# Fitting an antibody Fv to a DUF5666 protein

The starting design is an antibody Fv that sits across strands and loops of its target, a DUF5666 domain-containing protein from Hyphomicrobiales. Every structure and effect on binding described here is computed, not measured.

Target sequence: MSNFVQNNCRVLGTHLTGTTNTTVLTATGYTQVIGVRLSNITSSDKTASVGFYSISATDEYKLLFQHIVPANSAVWLPLDAFALNVGDEIRVQASAANSIDVVTSIAEVPGRSG

Starting design: VH: QVQLQESGPGLVKPSETLSLTCTVSGFSISNSTLHWVRQAPGKGLEWLGVILSNGFVLYNTPFTSRLTISVDTSKNQFSLKLSSVTAADTAVYYCARFLEEENAHWGQGTLVTVSS VL: EIVLTQSPDFQSVTPKEKVTITCRASQSVDEFLHWYQQKPDQSPKLLIKHASELQSGIPSRFSGSGSGTDFTLTINSLEAEDAATYYCQQTLSLPFTFGQGTKLEIK

Numbering is sequential along each chain rather than by an antibody scheme. Binder residues are marked heavy or light, and unmarked residues belong to the target.

Heavy Thr33 and heavy Ser53 hydrogen-bond to Glu89, while CDR-H2 covers Thr26, Thr28 and Gly87. The light chain meets the stretch from Ser56 to Asp59: light Thr91 and light Leu92 hydrogen-bond to Ser56, and light Lys49 forms a salt bridge with Asp59. Each variant is made from, and compared with, the best design so far, called the parent sequence.

## 1. Heavy N54L, light T91L

Problem: What happens with heavy N54L and light T91L?

Solution: Predicted affinity is far lower, and no reliable pose emerges. In the parent sequence, heavy Asn54 rests on Thr26 and the light Thr91 hydroxyl bonds to the Ser56 backbone. Leucine cannot make that bond, which may contribute. Neither change is kept.

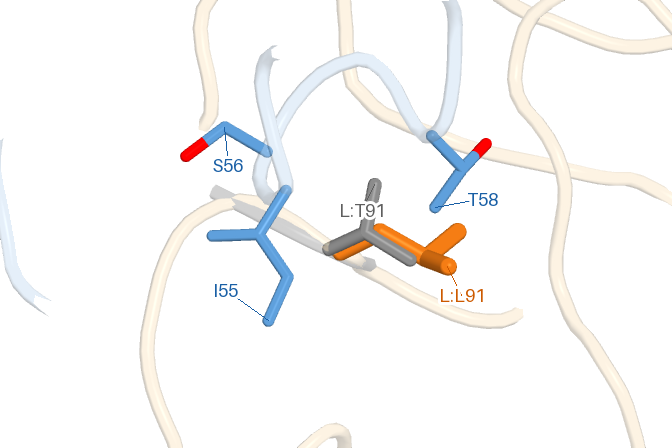
Light T91L laid onto the earlier pose near Ile55, Ser56 and Thr58, with the old side chain gray, the new one orange and target residues blue. Dashes in these pictures mark polar contacts in a single prediction; a bond that most other predictions lack is treated as absent in the text.

## 2. Heavy F56Y, heavy E101K

Problem: How do heavy F56Y and heavy E101K fare?

Solution: Predicted binding is about the same, so the parent sequence stays. Heavy Tyr56 lies against Thr28 as phenylalanine does, but loses Gly114. Heavy position 101 only grazes Asp59 with either charge, perhaps too lightly to matter here.

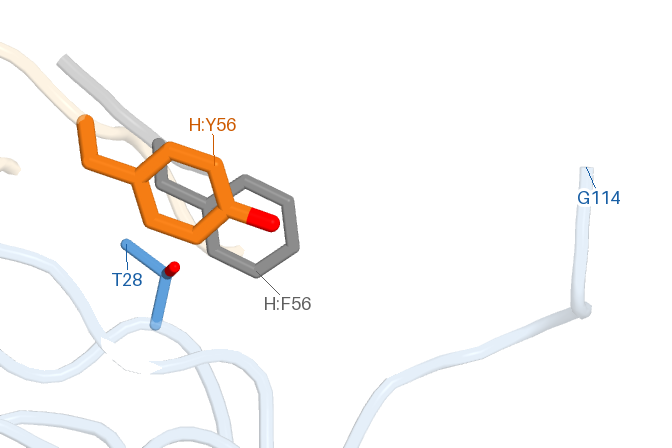
Heavy F56Y beside Thr28 and Gly114.

## 3. Heavy E101K, light F96W

Problem: What if heavy E101K comes with light F96W?

Solution: The predicted effect is positive, and this becomes the parent sequence. Light Trp96 in CDR-L3 presses against Ile55 and Thr58, which phenylalanine hardly reaches. Thr58 also gains a hydrogen bond and packing from light Lys49, while losing light Thr91. Heavy Lys101 still only brushes Asp59, so the larger ring is a plausible, though unisolated, cause.

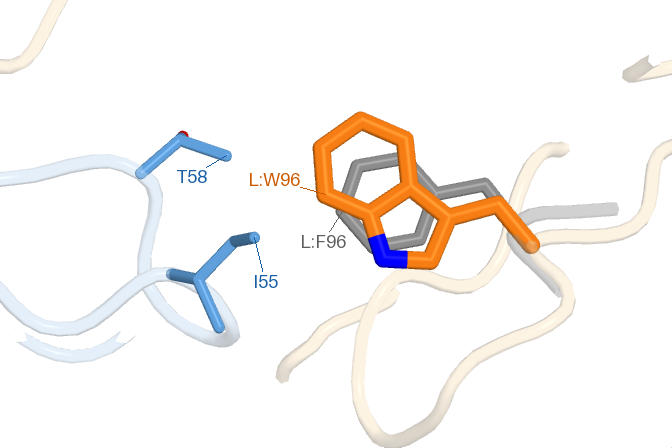
Light F96W beside Ile55 and Thr58.

## 4. Heavy F56E, heavy E100M, heavy K101N

Problem: What follows from heavy F56E, E100M and K101N?

Solution: This variant is a poorer predicted binder and is dropped. Heavy Met100 escapes glutamate's like-charge approach to Glu60 but gives up a salt bridge with Arg91. Heavy Glu56 still meets Thr28, heavy Asn101 stays marginal, and light Lys49 loses contacts with Thr58. Losing the aromatic ring, the positive charge or the bridge could each matter.

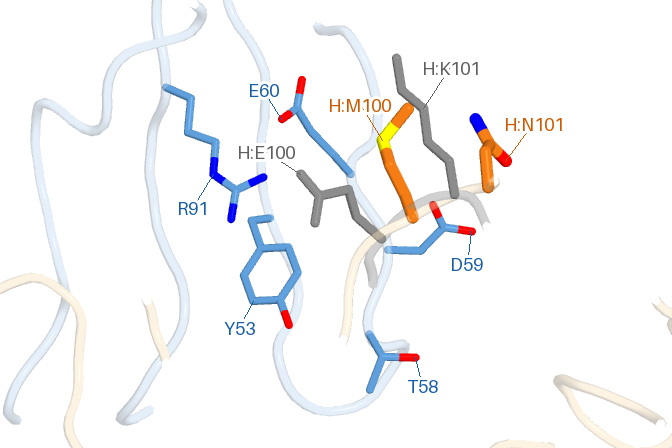
Heavy E100M and K101N among Tyr53, Thr58, Asp59, Glu60 and Arg91.

## 5. Light T91A, light L92H

Problem: How does the design respond to light T91A and L92H?

Solution: The pair is predicted to diminish binding greatly and is discarded. Both positions keep their backbone bonds to Ser56, but light Ala91 has no hydroxyl to offer the Ser56 backbone. That bond may be important, although the histidine could share the blame.

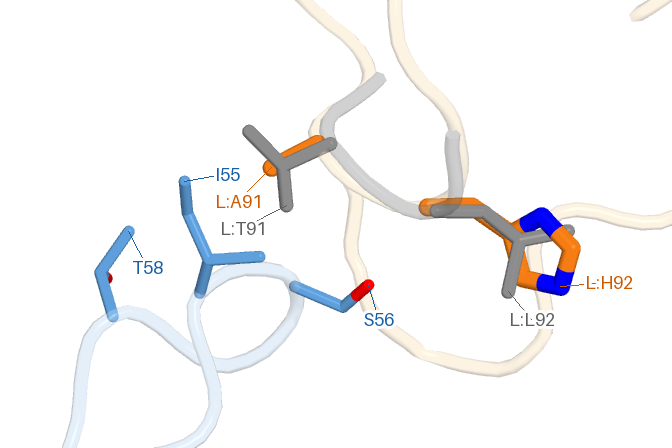
Light T91A and L92H near Ile55, Ser56 and Thr58.

## 6. Heavy L99P, heavy K101E, light W96F

Problem: What do heavy L99P, heavy K101E and light W96F do?

Solution: The predicted effect is strongly negative, with no trustworthy pose, and the parent sequence stands. Both changes of variant 3 are undone, removing the tryptophan from Ile55 and Thr58. Heavy Leu99 scarcely meets Thr58, but proline there may distort CDR-H3.

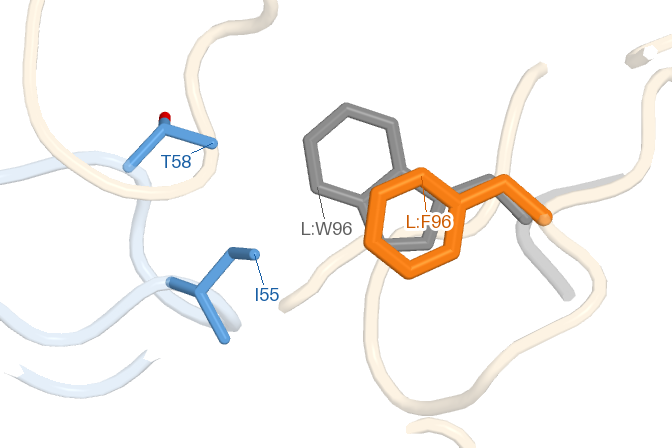
Light W96F laid onto the earlier pose, beside Ile55 and Thr58.

## 7. Heavy N31Y, heavy V57T, heavy E100V

Problem: Where do heavy N31Y, V57T and E100V lead?

Solution: Predicted affinity is lower, so none is kept. Heavy Tyr31 turns a faint contact into packing on Asn21 and Thr22, while heavy position 57 has no stable contact either way. Heavy Val100 adds Tyr53 but forfeits the Arg91 salt bridge. The added packing apparently does not offset the costs.

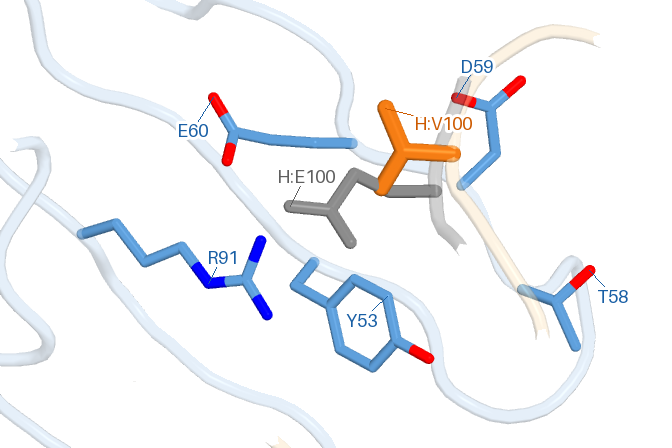
Heavy E100V among Tyr53, Thr58, Asp59, Glu60 and Arg91.

## 8. Light K49Y, light T91E

Problem: What comes of light K49Y with light T91E?

Solution: The result is a much poorer predicted binder without a dependable pose, and it is set aside. Light Lys49, a framework residue, hydrogen-bonds to Thr58 in the parent sequence, as light Thr91 does to Ser56. A bulky ring and a longer, charged side chain may not fit these close polar contacts.

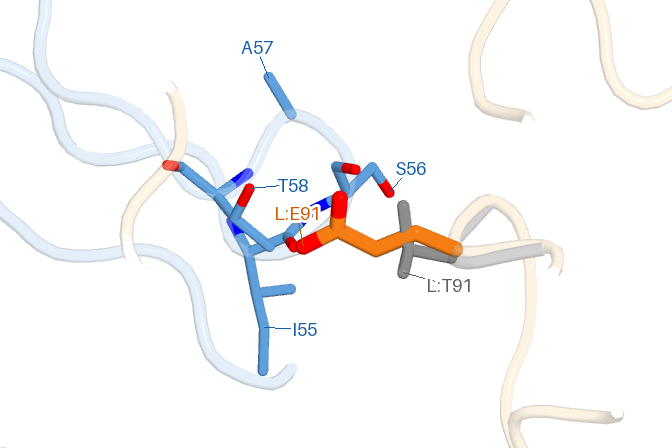
Light T91E laid onto the earlier pose, near Ile55, Ser56, Ala57 and Thr58.

## 9. Heavy L99V, heavy E100M, light L92S

Problem: How do heavy L99V, heavy E100M and light L92S fare?

Solution: They are predicted to boost binding, and all enter the parent sequence. The pose shifts. Heavy Met100 sheds both the Arg91 bridge and the like-charge approach to Glu60, and its backbone bonds to Thr58. Heavy Val99 remains peripheral, and light Ser92 keeps the backbone bond to Ser56.

Elsewhere, heavy Lys101 settles onto Asp59, heavy Ser53 switches from Thr26 to Thr23, and heavy Asn54 bonds to Thr26. Heavy Phe98 and light Lys49 give up some contact with Thr58. Since heavy E100M also appears in variant 4, the gain may depend on this overall repositioning.

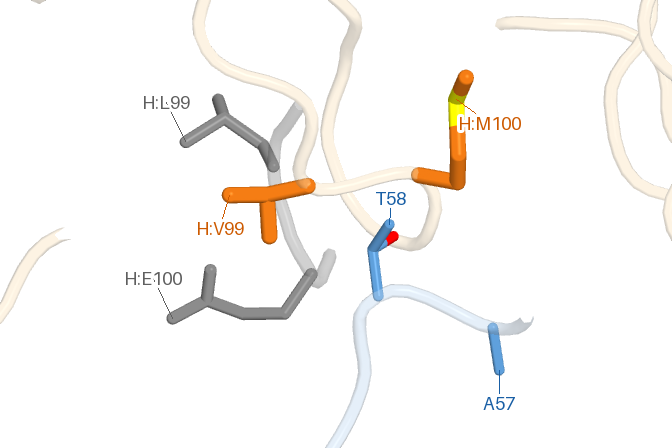
Heavy E100M and L99V near Ala57 and Thr58, with the old binder laid onto the new pose.

## 10. Heavy L52Q, light F32T

Problem: What happens with heavy L52Q and light F32T?

Solution: Predicted affinity is much lower, and the variant is rejected. The Fv sits differently, with heavy Gln52 at His67 and Ile68, rather than near Thr26, and light Thr32 bonded to the Ser95 backbone. Removing the light Phe32 ring from Ser56 and Ala57 may help unseat the earlier pose.

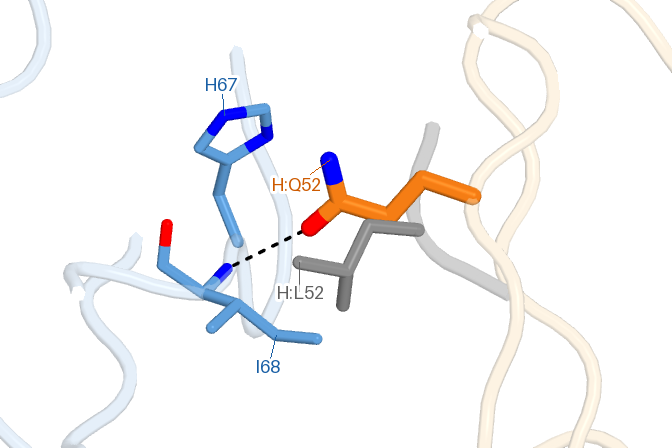
Heavy L52Q near His67 and Ile68, with the old binder laid onto the new pose.

## 11. Heavy T33Y, light L94I

Problem: What is the effect of heavy T33Y with light L94I?

Solution: The predicted effect is roughly neutral, and the parent sequence remains. Where threonine just skims Tyr53, heavy Tyr33 lies against Tyr53 and Ile55 and bonds to Glu89 and the Gly87 backbone. Light Ile94 trades Val86 for Ile55. The contacts do not explain the lack of gain.

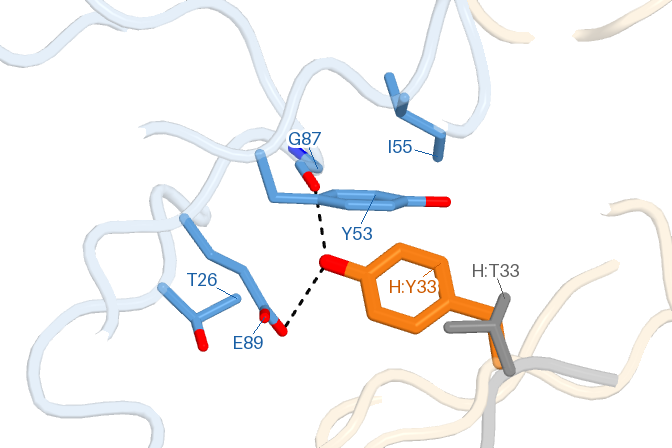
Heavy T33Y among Thr26, Tyr53, Ile55, Gly87 and Glu89.

## 12. Light S92D, light W96L

Problem: What do light S92D and W96L bring?

Solution: They are predicted to diminish binding sharply and are not kept. Light Asp92 retains the backbone bond to Ser56, but light Leu96 loses Ile55 and Thr58, probably because it is too small. Light Thr91 also stops packing against Ser56, and light Leu94 against Val86.

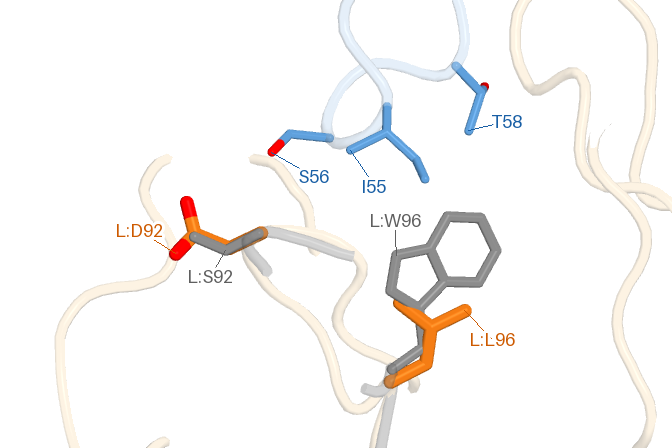
Light S92D and W96L near Ile55, Ser56 and Thr58.

## 13. Heavy M100Y, heavy K101H, light W96Y

Problem: How does a variant with heavy M100Y, heavy K101H and light W96Y compare?

Solution: It is a far poorer predicted binder and is dropped. Heavy Tyr100 adds packing on Thr58, heavy His101 replaces lysine's salt bridge to Asp59 with hydrogen bonds, and light Tyr96 swaps packing on Ile55 for a bond to its backbone. Light Thr91 loses its backbone bond and packing to Ser56. New contacts around Ala57 and Thr58 seem not to compensate.

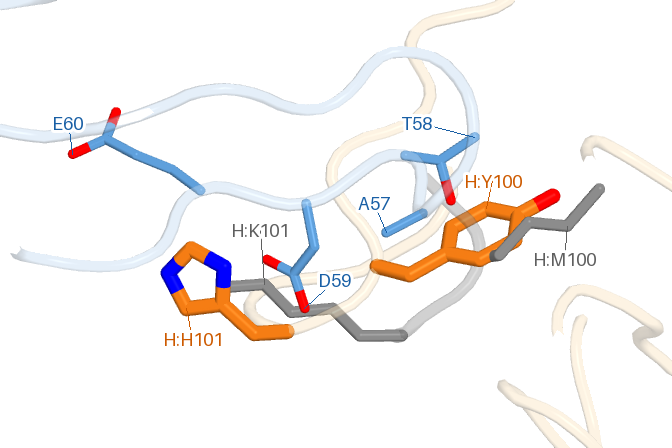
Heavy K101H and M100Y near Ala57, Thr58, Asp59 and Glu60.

## 14. Heavy L52N, heavy N54S

Problem: What follows from heavy L52N and N54S?

Solution: Predicted affinity is higher, giving a new parent sequence. Heavy Asn52 hydrogen-bonds to Thr26 and Glu89, which leucine merely brushes, and heavy Ser54 preserves the bond to Thr26. Heavy Phe56 gains Gly87, although heavy Ser53 releases Thr23 and Glu89 and heavy Leu58 leaves Val86. Short polar side chains appear to suit these polar strand residues.

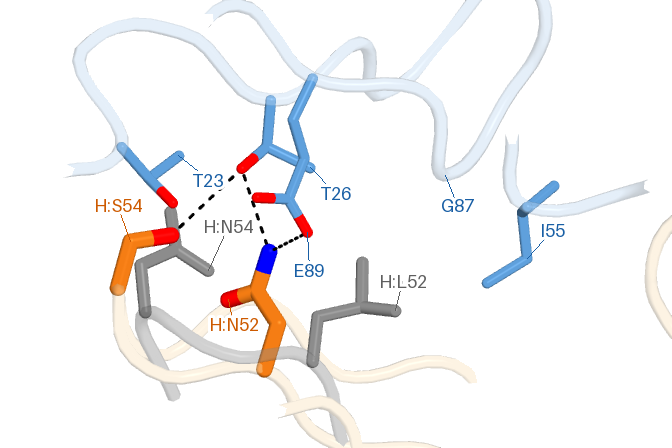
Heavy L52N and N54S among Thr23, Thr26, Ile55, Gly87 and Glu89.

## 15. Heavy K101G, light W96F

Problem: What if heavy K101G accompanies light W96F?

Solution: The predicted effect is large and negative, so neither is retained. Heavy Gly101 bonds to Asp59 through its backbone but cannot form the salt bridge. Light Phe96 still meets Ile55 and Thr58, yet light Thr91 loosens on Ser56 and light Leu94 leaves Val86. As in variant 13, the replaced lysine or tryptophan may help seat CDR-L3.

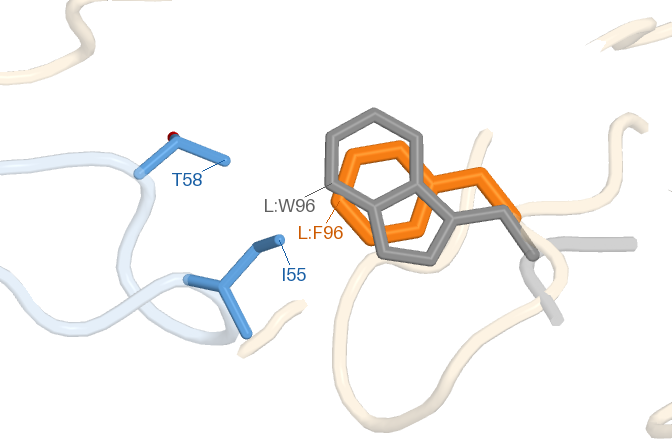
Light W96F beside Ile55 and Thr58.

## 16. Heavy N31D, heavy T33P, heavy M100E

Problem: Where do heavy N31D, T33P and M100E lead?

Solution: Predicted affinity is far lower, and the parent sequence stays. Heavy Asp31 keeps the backbone bond to Arg91 but loses Asn21, and heavy Pro33 leans on Tyr53. Heavy Glu100 still bonds to Thr58 but brings negative charge close to Asp59. Repulsion, or proline strain in CDR-H1, could be responsible.

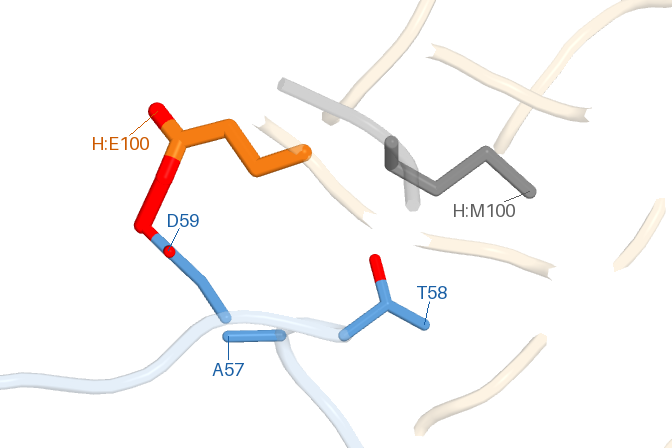
Heavy M100E near Ala57, Thr58 and Asp59.

## 17. Heavy S30T, heavy T33Y, heavy S54R

Problem: What comes of heavy S30T, T33Y and S54R?

Solution: Predicted binding is essentially unchanged, and nothing is carried forward. Heavy Thr30 stays at the fringe, while heavy Tyr33 again bonds to Gly87 and Glu89. Heavy Arg54 exchanges the Thr26 hydrogen bond for packing on Thr23. Gains and losses may cancel.

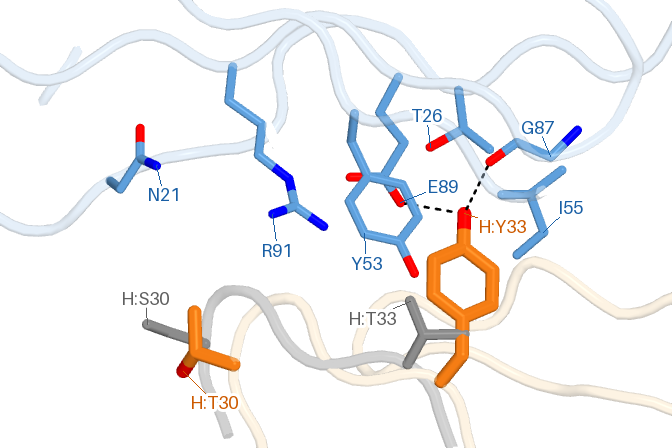
Heavy T33Y and S30T among Asn21, Thr26, Tyr53, Ile55, Gly87, Glu89 and Arg91.

## 18. Heavy S54K, light S92F

Problem: How does the design respond to heavy S54K and light S92F?

Solution: These changes are predicted to diminish binding severely, leave the pose uncertain and are discarded. They replace serines that bond to Thr26 and, through the backbone, Ser56. Crowding is possible, although variant 17 accommodates arginine at heavy position 54, so the cause is unclear.

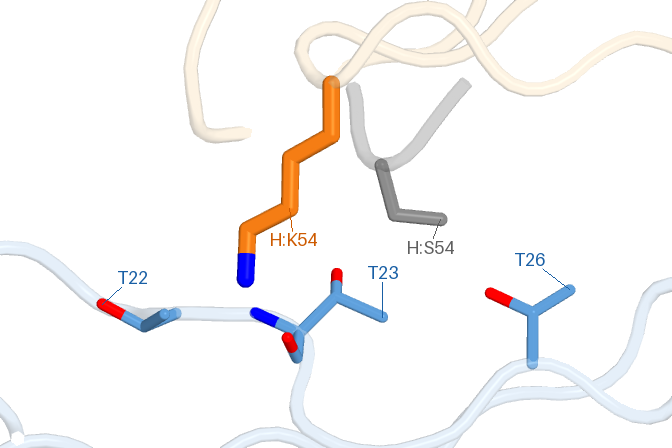
Heavy S54K laid onto the earlier pose, near Thr22, Thr23 and Thr26.

## What this target wants

The best design is variant 14, a far better predicted binder than the start, with a confidently modelled interface. It carries heavy L52N, N54S, L99V, E100M and E101K, plus light L92S and F96W.

Final design: VH: QVQLQESGPGLVKPSETLSLTCTVSGFSISNSTLHWVRQAPGKGLEWLGVINSSGFVLYNTPFTSRLTISVDTSKNQFSLKLSSVTAADTAVYYCARFVMKENAHWGQGTLVTVSS VL: EIVLTQSPDFQSVTPKEKVTITCRASQSVDEFLHWYQQKPDQSPKLLIKHASELQSGIPSRFSGSGSGTDFTLTINSLEAEDAATYYCQQTSSLPWTFGQGTKLEIK

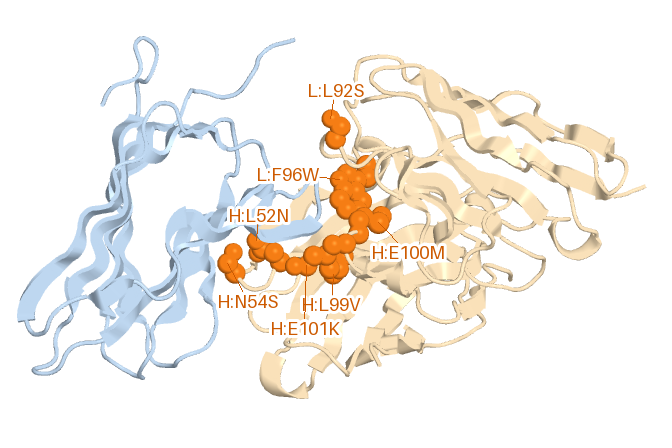
The final complex, with the target pale blue, the binder pale orange and side chains that differ from the start as orange spheres.

Because changes always come in groups, preferences at single positions are inferences. Along Ile55 to Thr58, the predictions favor a large aromatic at light Trp96, a small hydroxyl-bearing residue at light Thr91 and the ring of light Phe32. Light Ser92 and heavy Met100 bond through their backbones. Beside Asp59, the predictions favor the positive heavy Lys101 with an uncharged neighbor at heavy position 100. At Thr26 and Glu89, they favor the short, polar heavy Asn52 and heavy Ser54, with heavy Phe56 and light Leu94 packing nearby around Val86.

The predictions argue against replacing light Thr91 or light Trp96, returning acidic residues to CDR-H3 near Asp59, and putting proline at heavy position 33 or 99. Extra contacts alone are not enough: both variants with heavy Tyr33 add them without raising predicted affinity.